# Mutations in a minibinder against a Bdellovibrionales DUF222 protein

Target sequence: MNYQTTSCTLARLGSLSDSALLENTQTLVKQERELLTEILHHLKEIENRRLFSSLGYKSLFDYAVKHLQYSEDQAARRISAMKLLKELPEIEEKIELGSLTLANLSMA

Starting binder sequence: SDDEELEYLEKELEKLIKQLIRMIKKAKDRAGGDPEKFLEDVEEILDELFERFSEIVRRVRRRRERERRRRRRRRR

The predicted pose of the binder on its target:
Amino acid sequence: MNYQTTSCTLARLGSLSDSALLENTQTLVKQERELLTEILHHLKEIENRRLFSSLGYKSLFDYAVKHLQYSEDQAARRISAMKLLKELPEIEEKIELGSLTLANLSMA
Amino acid sequence: SDDEELEYLEKELEKLIKQLIRMIKKAKDRAGGDPEKFLEDVEEILDELFERFSEIVRRVRRRRERERRRRRRRRR
Repeated sequence: MNYQTTSCTLARLGSLSDSALLENTQTLVKQERELLTEILHHLKEIENRRLFSSLGYKSLFDYAVKHLQYSEDQAARRISAMKLLKELPEIEEKIELGSLTLANLSMA
Repeated sequence: SDDEELEYLEKELEKLIKQLIRMIKKAKDRAGGDPEKFLEDVEEILDELFERFSEIVRRVRRRRERERRRRRRRRR
């Protein structure tokens, strides 16, 4: 299912109780952190296999900007985070718990 | 061109990532096993280096706009 904000989504939010809205928001924030971590793992594997090259891109950065349609800043933050995790794997737990400002990657 | 700008930004990113890893390893040593100190330092390092990259992106965009204006005047 595509998670897109639409007029139908806005109507559904209007029907939620206050407590359900608050609970859903907290769950969505947790899922967002999990998705970010999962994206970083996917980028690592794409780089390890050099799949960006097979698709005709010059680099992982080129692939992230042109194929994944991240801004240059968004791509830089995600690739930097992925490289950091590769070098210092013990940081992954901190990212998943929301302890690092890598969550600010979504704010760019 | 867009390809040349992206290649330049990629090279700048590679430099920043090398610096990032070096600085975070030093922060880990300075923290001496204190996880709160380490995380605070990592956050500061990330904020600084990402702001530097953003400034490079803004500089490239400003140069691109100047060249567009120069080409428009030449074609008058």

The target is a DUF222 domain-containing protein from Bdellovibrionales, possibly represented here by a single domain. The site is mostly helical, with target loops around Ser59 and Leu100. The 76-residue binder meets it with two helices: helix 1 runs from target Lys66 and Phe61 past Ser80 to Glu90, and helix 2 returns from target Lys94 and Leu100 to Glu72.

All structures and effects on binding come from computational prediction, not laboratory measurement. Each candidate is built on, and compared with, the best design so far, called the incumbent.

## Glu43 to Gln

With Glu43 changed to Gln, the predicted interface becomes stronger. The glutamate, on helix 2, only grazes target Thr101. Glutamine hydrogen-bonds to that residue's backbone and packs against target Leu100, while binder Leu46 and Phe50 gain contacts with target Leu100 and Leu102, respectively. A neutral amide, able to donate as well as accept hydrogen bonds, probably suits this leucine-rich loop better than a charge. The candidate becomes the incumbent.

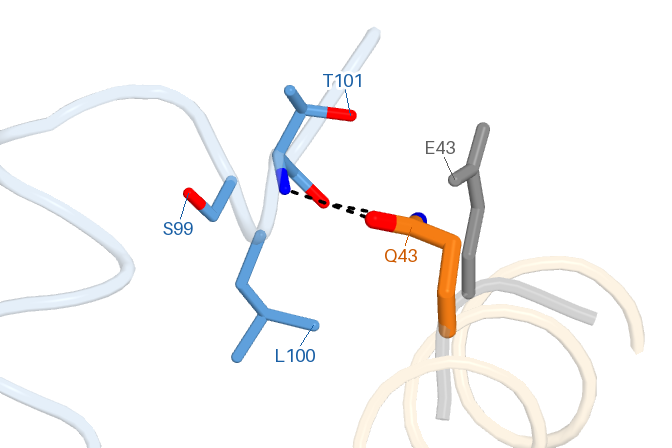
Glu43 to Gln beside target Leu100 and Thr101, with the old side chain in gray, the new one in orange and target residues in blue. Each close-up shows one of several predicted models, with close polar atoms joined by dashes; the text follows the consensus of the predictions, so the two can differ.

## Leu13 to Asn

The Asn13 form is predicted to grip the target about as tightly as the incumbent, which stays. On helix 1, leucine packs against target Phe61 and Ala76. Asparagine keeps Ala76 but trades Phe61 for a hydrogen bond to target Ser80, and binder Phe53 loses target Glu72. The polar gain may offset the lost packing.

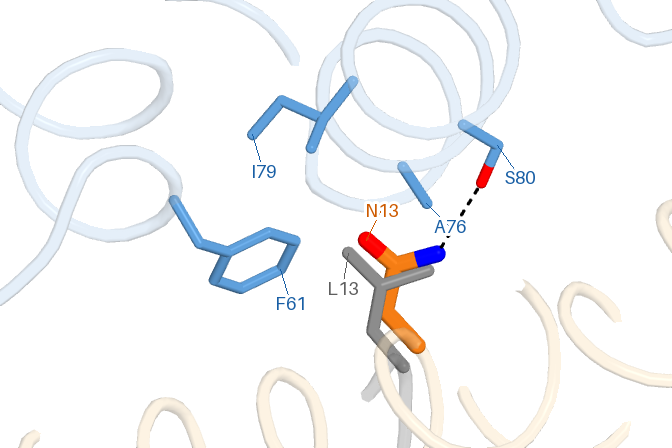
Leu13 to Asn with target Phe61, Ala76 and Ser80.

## Leu6 to Tyr, Glu10 to Leu, Leu13 to Ile and Leu20 to Ile

Together, these helix 1 mutations severely impair predicted binding and are discarded. In the incumbent, Leu6 packs against target Val65 and Lys66, Glu10 hydrogen-bonds to target Ser59, Glu10 and Leu13 meet target Phe61, and Leu20 brushes target Ser80. Leucine cannot make the Ser59 bond, and tyrosine may crowd its neighbors, but the candidate has no reliable pose in which to examine either idea.

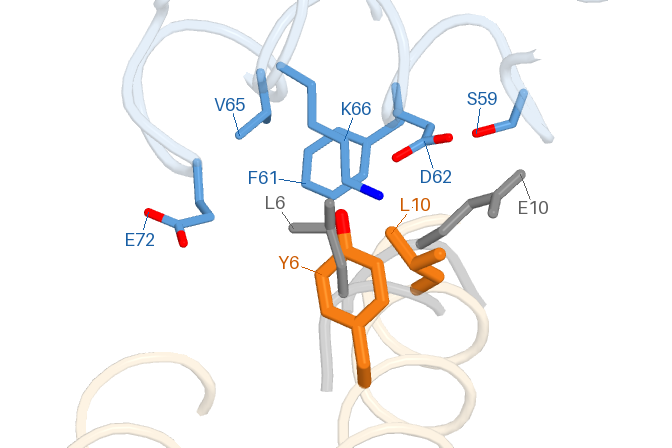
Leu6 to Tyr and Glu10 to Leu, laid onto the incumbent's pose near target Ser59, Phe61, Val65 and Lys66.

## Asp47 to Asn

Asp47 to Asn is an affinity-neutral change in the prediction. The aspartate, on helix 2, has no persistent partner, whereas asparagine rests against target Leu105. This added contact appears to contribute little, and Asp47 is kept.

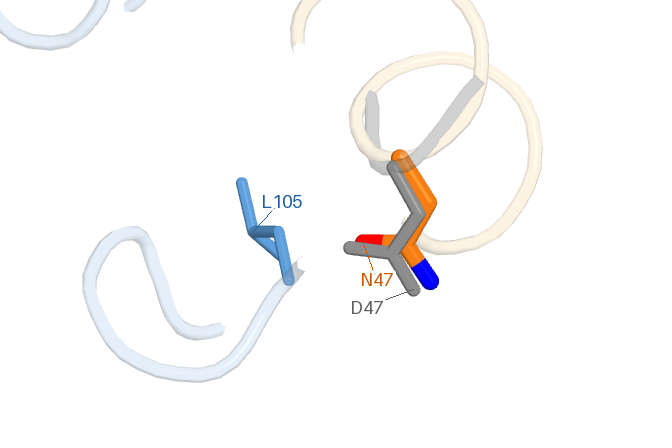
Asp47 to Asn beside target Leu105.

## Glu10 to Asp, Leu13 to Tyr, Ile21 to Gln and Lys25 to Met

Predicted affinity falls sharply with these helix 1 mutations, and the incumbent stands. Asp10 preserves the contacts with target Ser59 and Phe61. Tyr13 adds packing on target Ile79 and hydrogen bonds to target Ser80 and the Ala76 backbone.

Farther along, Gln21 gives up isoleucine's packing on target Leu84 and scarcely reaches target Glu87, while Met25 cannot keep lysine's salt bridge to Glu87. Binder Ile24 also loses target Leu88, and binder Lys28 its salt bridge to target Glu90. Loosening at this end plausibly outweighs the tyrosine's new contacts, although no mutation is isolated.

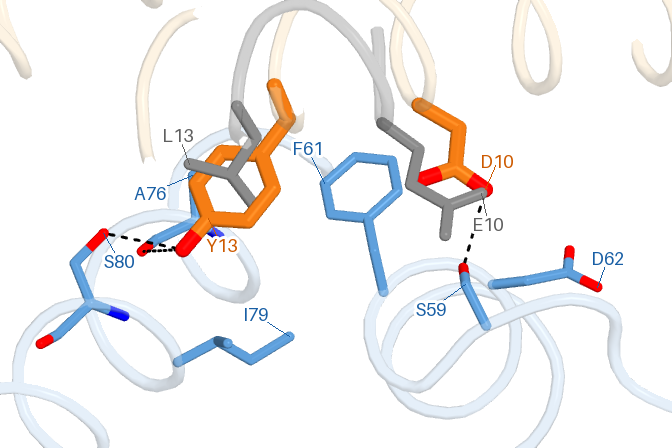
Leu13 to Tyr and Glu10 to Asp with target Ser59, Phe61, Ala76, Ile79 and Ser80.

## Leu39 to Thr

Between the incumbent and the Thr39 candidate, neither is the better predicted binder, so Leu39 stays. Both side chains pack from helix 2 against target Lys94, Ser99 and Leu100, and threonine adds a hydrogen bond to Lys94. This partly polar patch does not seem to require a large hydrophobic residue.

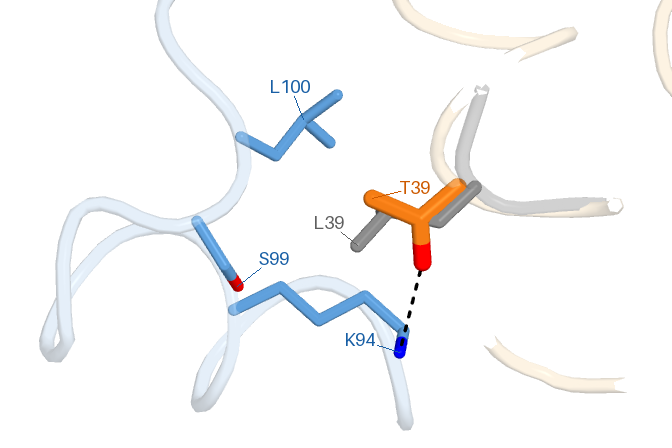
Leu39 to Thr with target Lys94, Ser99 and Leu100.

## Ile17 to Trp, Gln43 to Leu, Phe50 to Gln and Arg61 to Tyr

Under these mutations, the modelled interface becomes far weaker, and none is retained. In the incumbent, Ile17 on helix 1 packs against target Ser80 and Lys83. On helix 2, Gln43 bonds to the target Thr101 backbone, Phe50 covers target Arg77, Ser80 and Leu102, and Arg61 pairs with target Glu72. The candidate adds bulk at the first position and removes an amide, a ring and a charge at the others. Any could matter, and no dependable pose emerges.

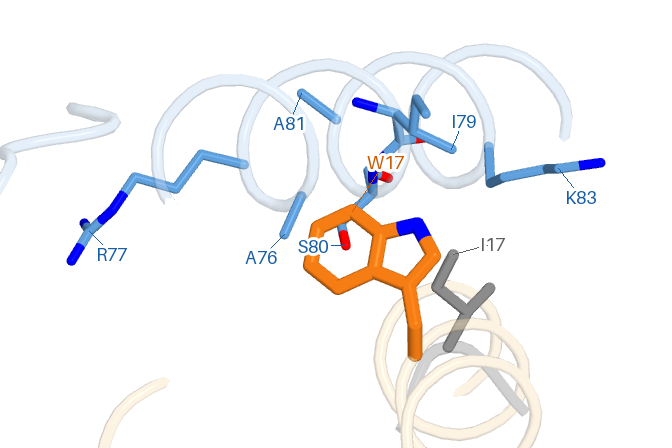
Ile17 to Trp, laid onto the incumbent's pose near target Ser80 and Lys83.

## Asp3 to Ile, Ile24 to Ser, Val42 to Ser and Glu51 to Trp

This form is expected to grip the target far less tightly and is set aside. Isoleucine cannot reproduce the salt bridge from binder Asp3 to target Lys66. The serines replace hydrophobic side chains on both helices: Ile24 against target Leu84 and Leu88, and Val42 against target Leu100. Glu51 has no regular partner to lose. With the candidate's placement uncertain, the cause remains unresolved.

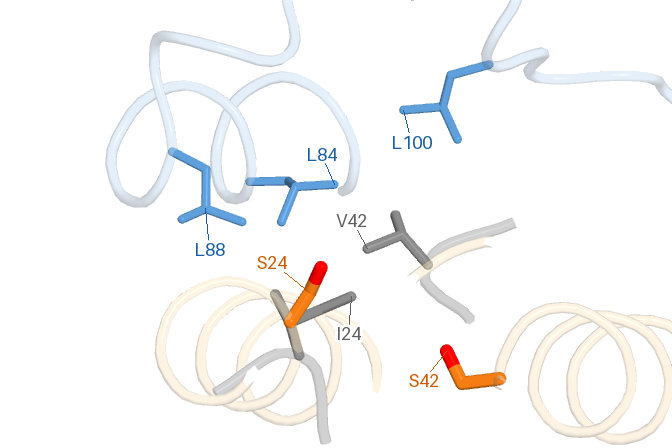
Ile24 to Ser and Val42 to Ser, laid onto the incumbent's pose near target Leu84, Leu88 and Leu100.

## Arg68 to Glu

Introducing Glu in place of Arg68 has essentially no effect on predicted binding. Neither residue makes a lasting target contact from this late position in helix 2, which probably explains why charge reversal is tolerated. The incumbent is unchanged.

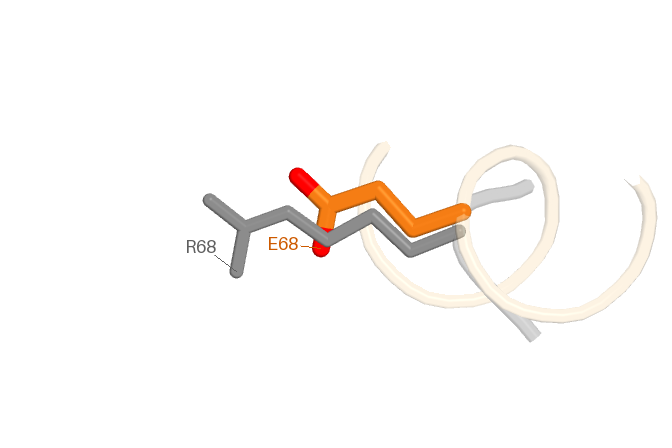
Arg68 to Glu, with no target residue near enough to be drawn.

## Leu46 to Met

Leu46 to Met is computed to be affinity-neutral and is not adopted. Leucine reaches from helix 2 to target Leu84 and Leu100. Methionine keeps only Leu100, and binder Ile24 loses target Leu88. The hydrophobic patch apparently tolerates some repacking.

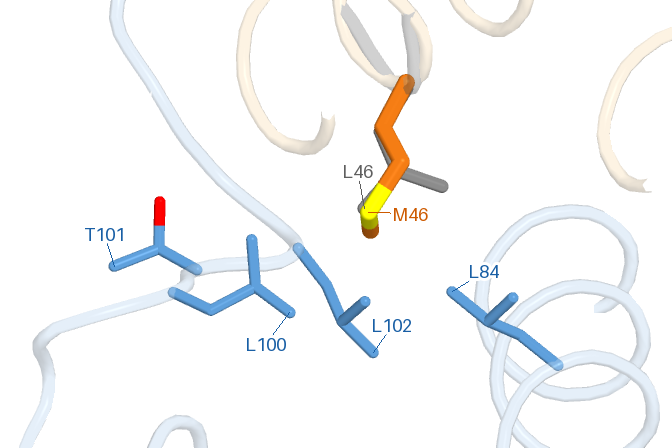
Leu46 to Met with target Leu84 and Leu100.

## Glu10 to Ala, Leu39 to Val, Leu46 to Met and Arg52 to Lys

Predicted affinity stays about level with these mutations, and the incumbent remains. Ala10 keeps target Phe61 without the hydrogen bond to target Ser59, suggesting that this bond is dispensable. Val39 retains target Lys94 and Ser99 but loses Leu100, and Met46 again loses target Leu84. Position 52, on helix 2, has no stable contact as either residue. Binder Leu13 gains target Ile79, which may compensate.

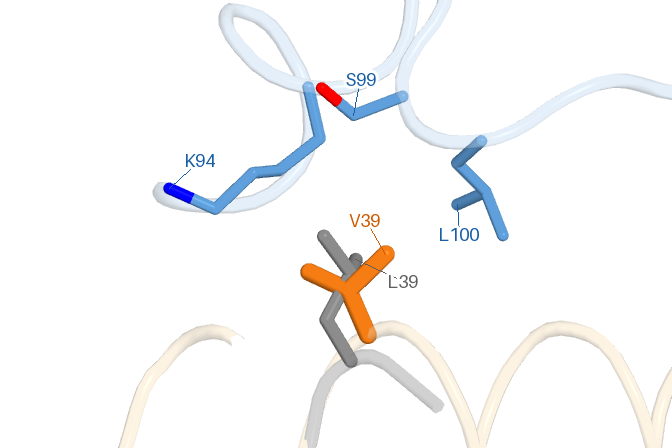
Leu39 to Val with target Lys94, Ser99 and Leu100.

## Leu13 to Gln, Val42 to Thr, Gln43 to Leu and Arg61 to Ala

Of this candidate and the incumbent, the incumbent is by far the better predicted binder and is kept. Gln13 still packs against target Phe61 and Ala76, but all three helix 2 replacements disengage. Thr42 and Leu43 lose target Leu100, Leu43 cannot bond to the target Thr101 backbone, and Ala61 drops the salt bridge to target Glu72. Binder Leu39 and Phe50 also lose target Lys94 and Leu102, respectively, though binder Phe38 gains target Ile91. Weakened anchoring at both ends of helix 2 is a likely explanation.

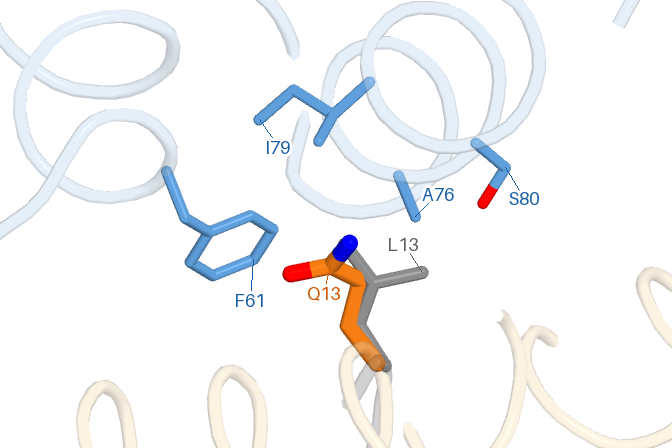
Leu13 to Gln with target Phe61, Ala76 and Ser80.

## Glu7 to Asp, Ile24 to Phe, Phe50 to Trp and Ser54 to Ala

With these mutations, the predicted interface becomes weaker, so the incumbent stays. On helix 1, Asp7 turns a marginal contact with target Lys58 into a salt bridge, and Phe24 keeps target Leu84 and Leu88, but binder Lys25 loses its salt bridge to target Glu87. On helix 2, Trp50 keeps target Arg77, exchanges Leu102 for Leu105 and hydrogen-bonds to Ser80. Ala54 lacks the hydroxyl that bonds to target Asp73. The lost polar pairs or the larger rings could be responsible.

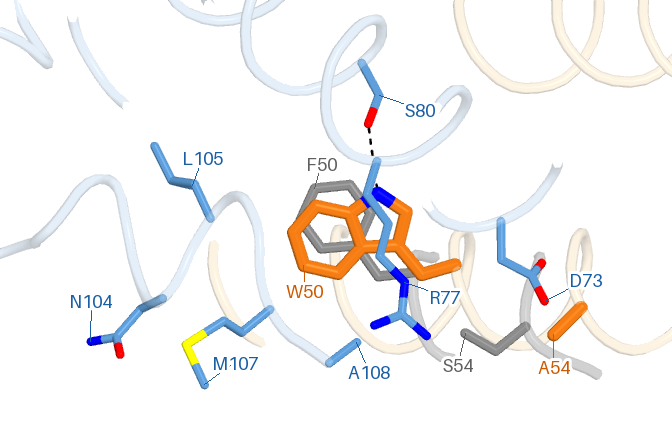
Phe50 to Trp and Ser54 to Ala with target Asp73, Arg77, Ser80 and Leu105.

## Leu13 to Asn, Ile17 to Thr, Ile24 to Ala and Leu39 to Glu

This form is predicted to grip the target more tightly and becomes the incumbent. Asn13 again trades target Phe61 for a hydrogen bond to target Ser80. Thr17 adds another to that serine while preserving isoleucine's packing on it and on target Lys83. Ala24 only skims target Leu84 and Leu88, but binder Leu20 now packs against target Ser80 and Leu84, and binder Ile21 gains Lys83. Smaller side chains may let helix 1 settle closer.

On helix 2, Glu39 gives up target Leu100 for a salt bridge to target Lys94 and a hydrogen bond to target Ser99. Binder Leu46 loses Leu100, and binder Phe53 loses target Phe61 and Glu72. Better polar pairing may outweigh these losses, but the gain belongs to the set, and Asn13 alone is neutral in the prediction.

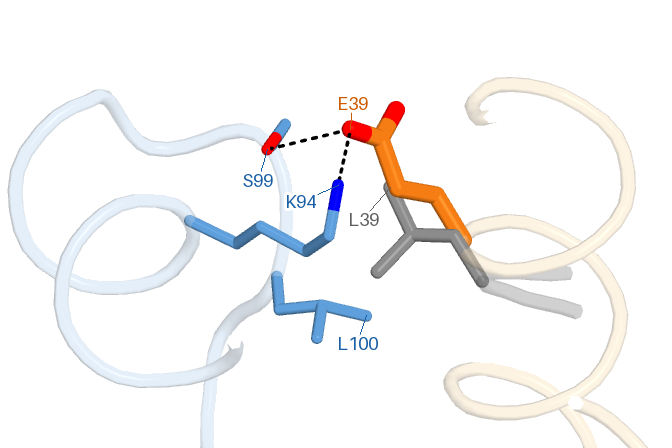
Leu39 to Glu with target Lys94, Ser99 and Leu100.

## Leu6 to Ile

Replacing Leu6 with Ile leaves predicted binding about the same, and Leu6 is retained. In the incumbent, this helix 1 residue packs against target Val65 and Glu72. Isoleucine instead meets target Phe61, Asp62 and Lys66, and binder Phe53 regains Phe61. The two hydrophobic arrangements appear equivalent.

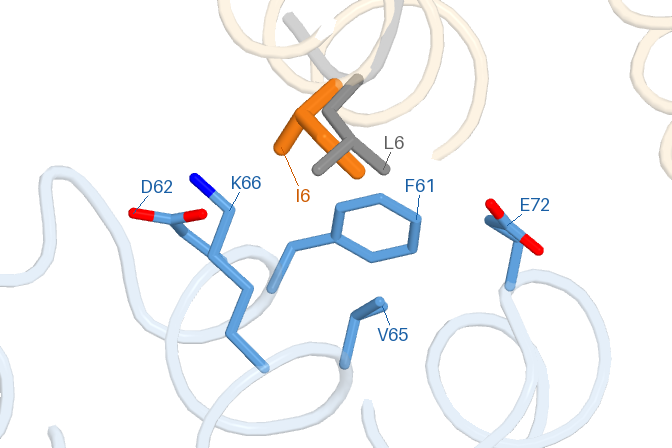
Leu6 to Ile with target Phe61, Asp62, Val65, Lys66 and Glu72.

## Glu5 to Met, Glu10 to Ala, Ala24 to Ser and Glu39 to Thr

This combination is affinity-neutral in the model and is not carried forward. On helix 1, Met5 grazes target Glu72 where glutamate has no firm contact, Ala10 loses the bond to target Ser59, and Ser24 remains marginal beside target Leu84 and Leu88. Thr39 replaces the salt bridge to target Lys94 with a hydrogen bond, loses the bond to Ser99 and adds packing on Ser99 and Leu100. Binder Leu46 and Phe53 regain target Leu100 and Phe61, respectively, while binder Lys25 loses target Leu88. These exchanges seem to balance.

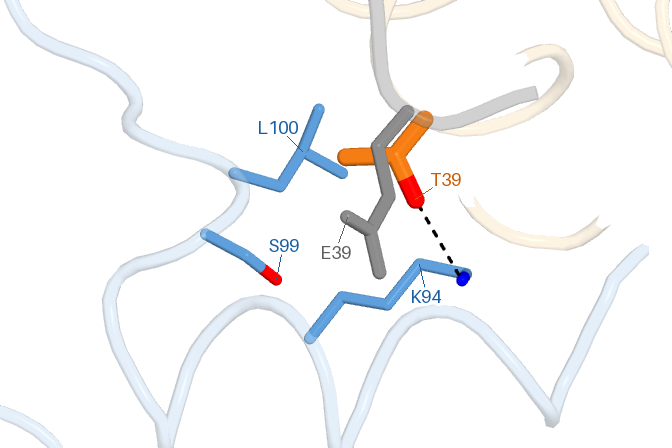
Glu39 to Thr with target Lys94, Ser99 and Leu100.

## The final design and what the target favors

The best design carries Glu43 to Gln, Leu13 to Asn, Ile17 to Thr, Ile24 to Ala and Leu39 to Glu. It is predicted to bind far better than the starting binder, with a confidently modelled interface.

Final binder sequence: SDDEELEYLEKENEKLTKQLIRMAKKAKDRAGGDPEKFEEDVQEILDELFERFSEIVRRVRRRRERERRRRRRRRR

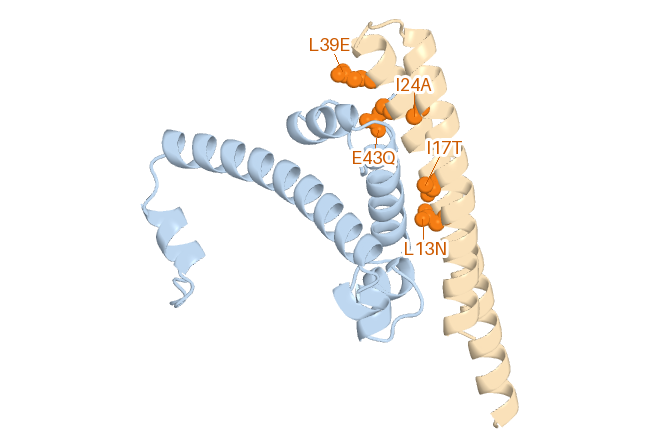
The final complex, with the target in pale blue, the binder in pale orange and side chains that differ from the start as orange spheres.

The predictions favor hydrophobic packing interspersed with matched polar groups. The clearest single preference is glutamine over glutamate at binder position 43, facing the target Thr101 backbone. As a set, small hydrogen-bonding residues at binder positions 13 and 17 beside target Ser80, alanine at 24 and glutamate at 39 beside target Lys94 are also favored. Positions 10 and 39 accept several side chains, and position 68 tolerates either charge.

The favored packing comes from binder Leu6 and Leu9 near target Phe61 and Val65, binder Leu20 and Ile21 on target Leu84, binder Val42 on target Leu100, and binder Phe50 across target Arg77, Ser80 and Leu102. Binder Asp3, Lys25, Lys28 and Arg61 supply opposite charges to target Lys66, Glu87, Glu90 and Glu72, respectively, and binder Ser54 offers a hydroxyl to target Asp73.

The predictions disfavor combinations that remove these salt bridges, make position 42 polar, put leucine at 43 or introduce larger aromatic rings at the interface. Each appears only alongside other mutations, so their individual costs remain uncertain.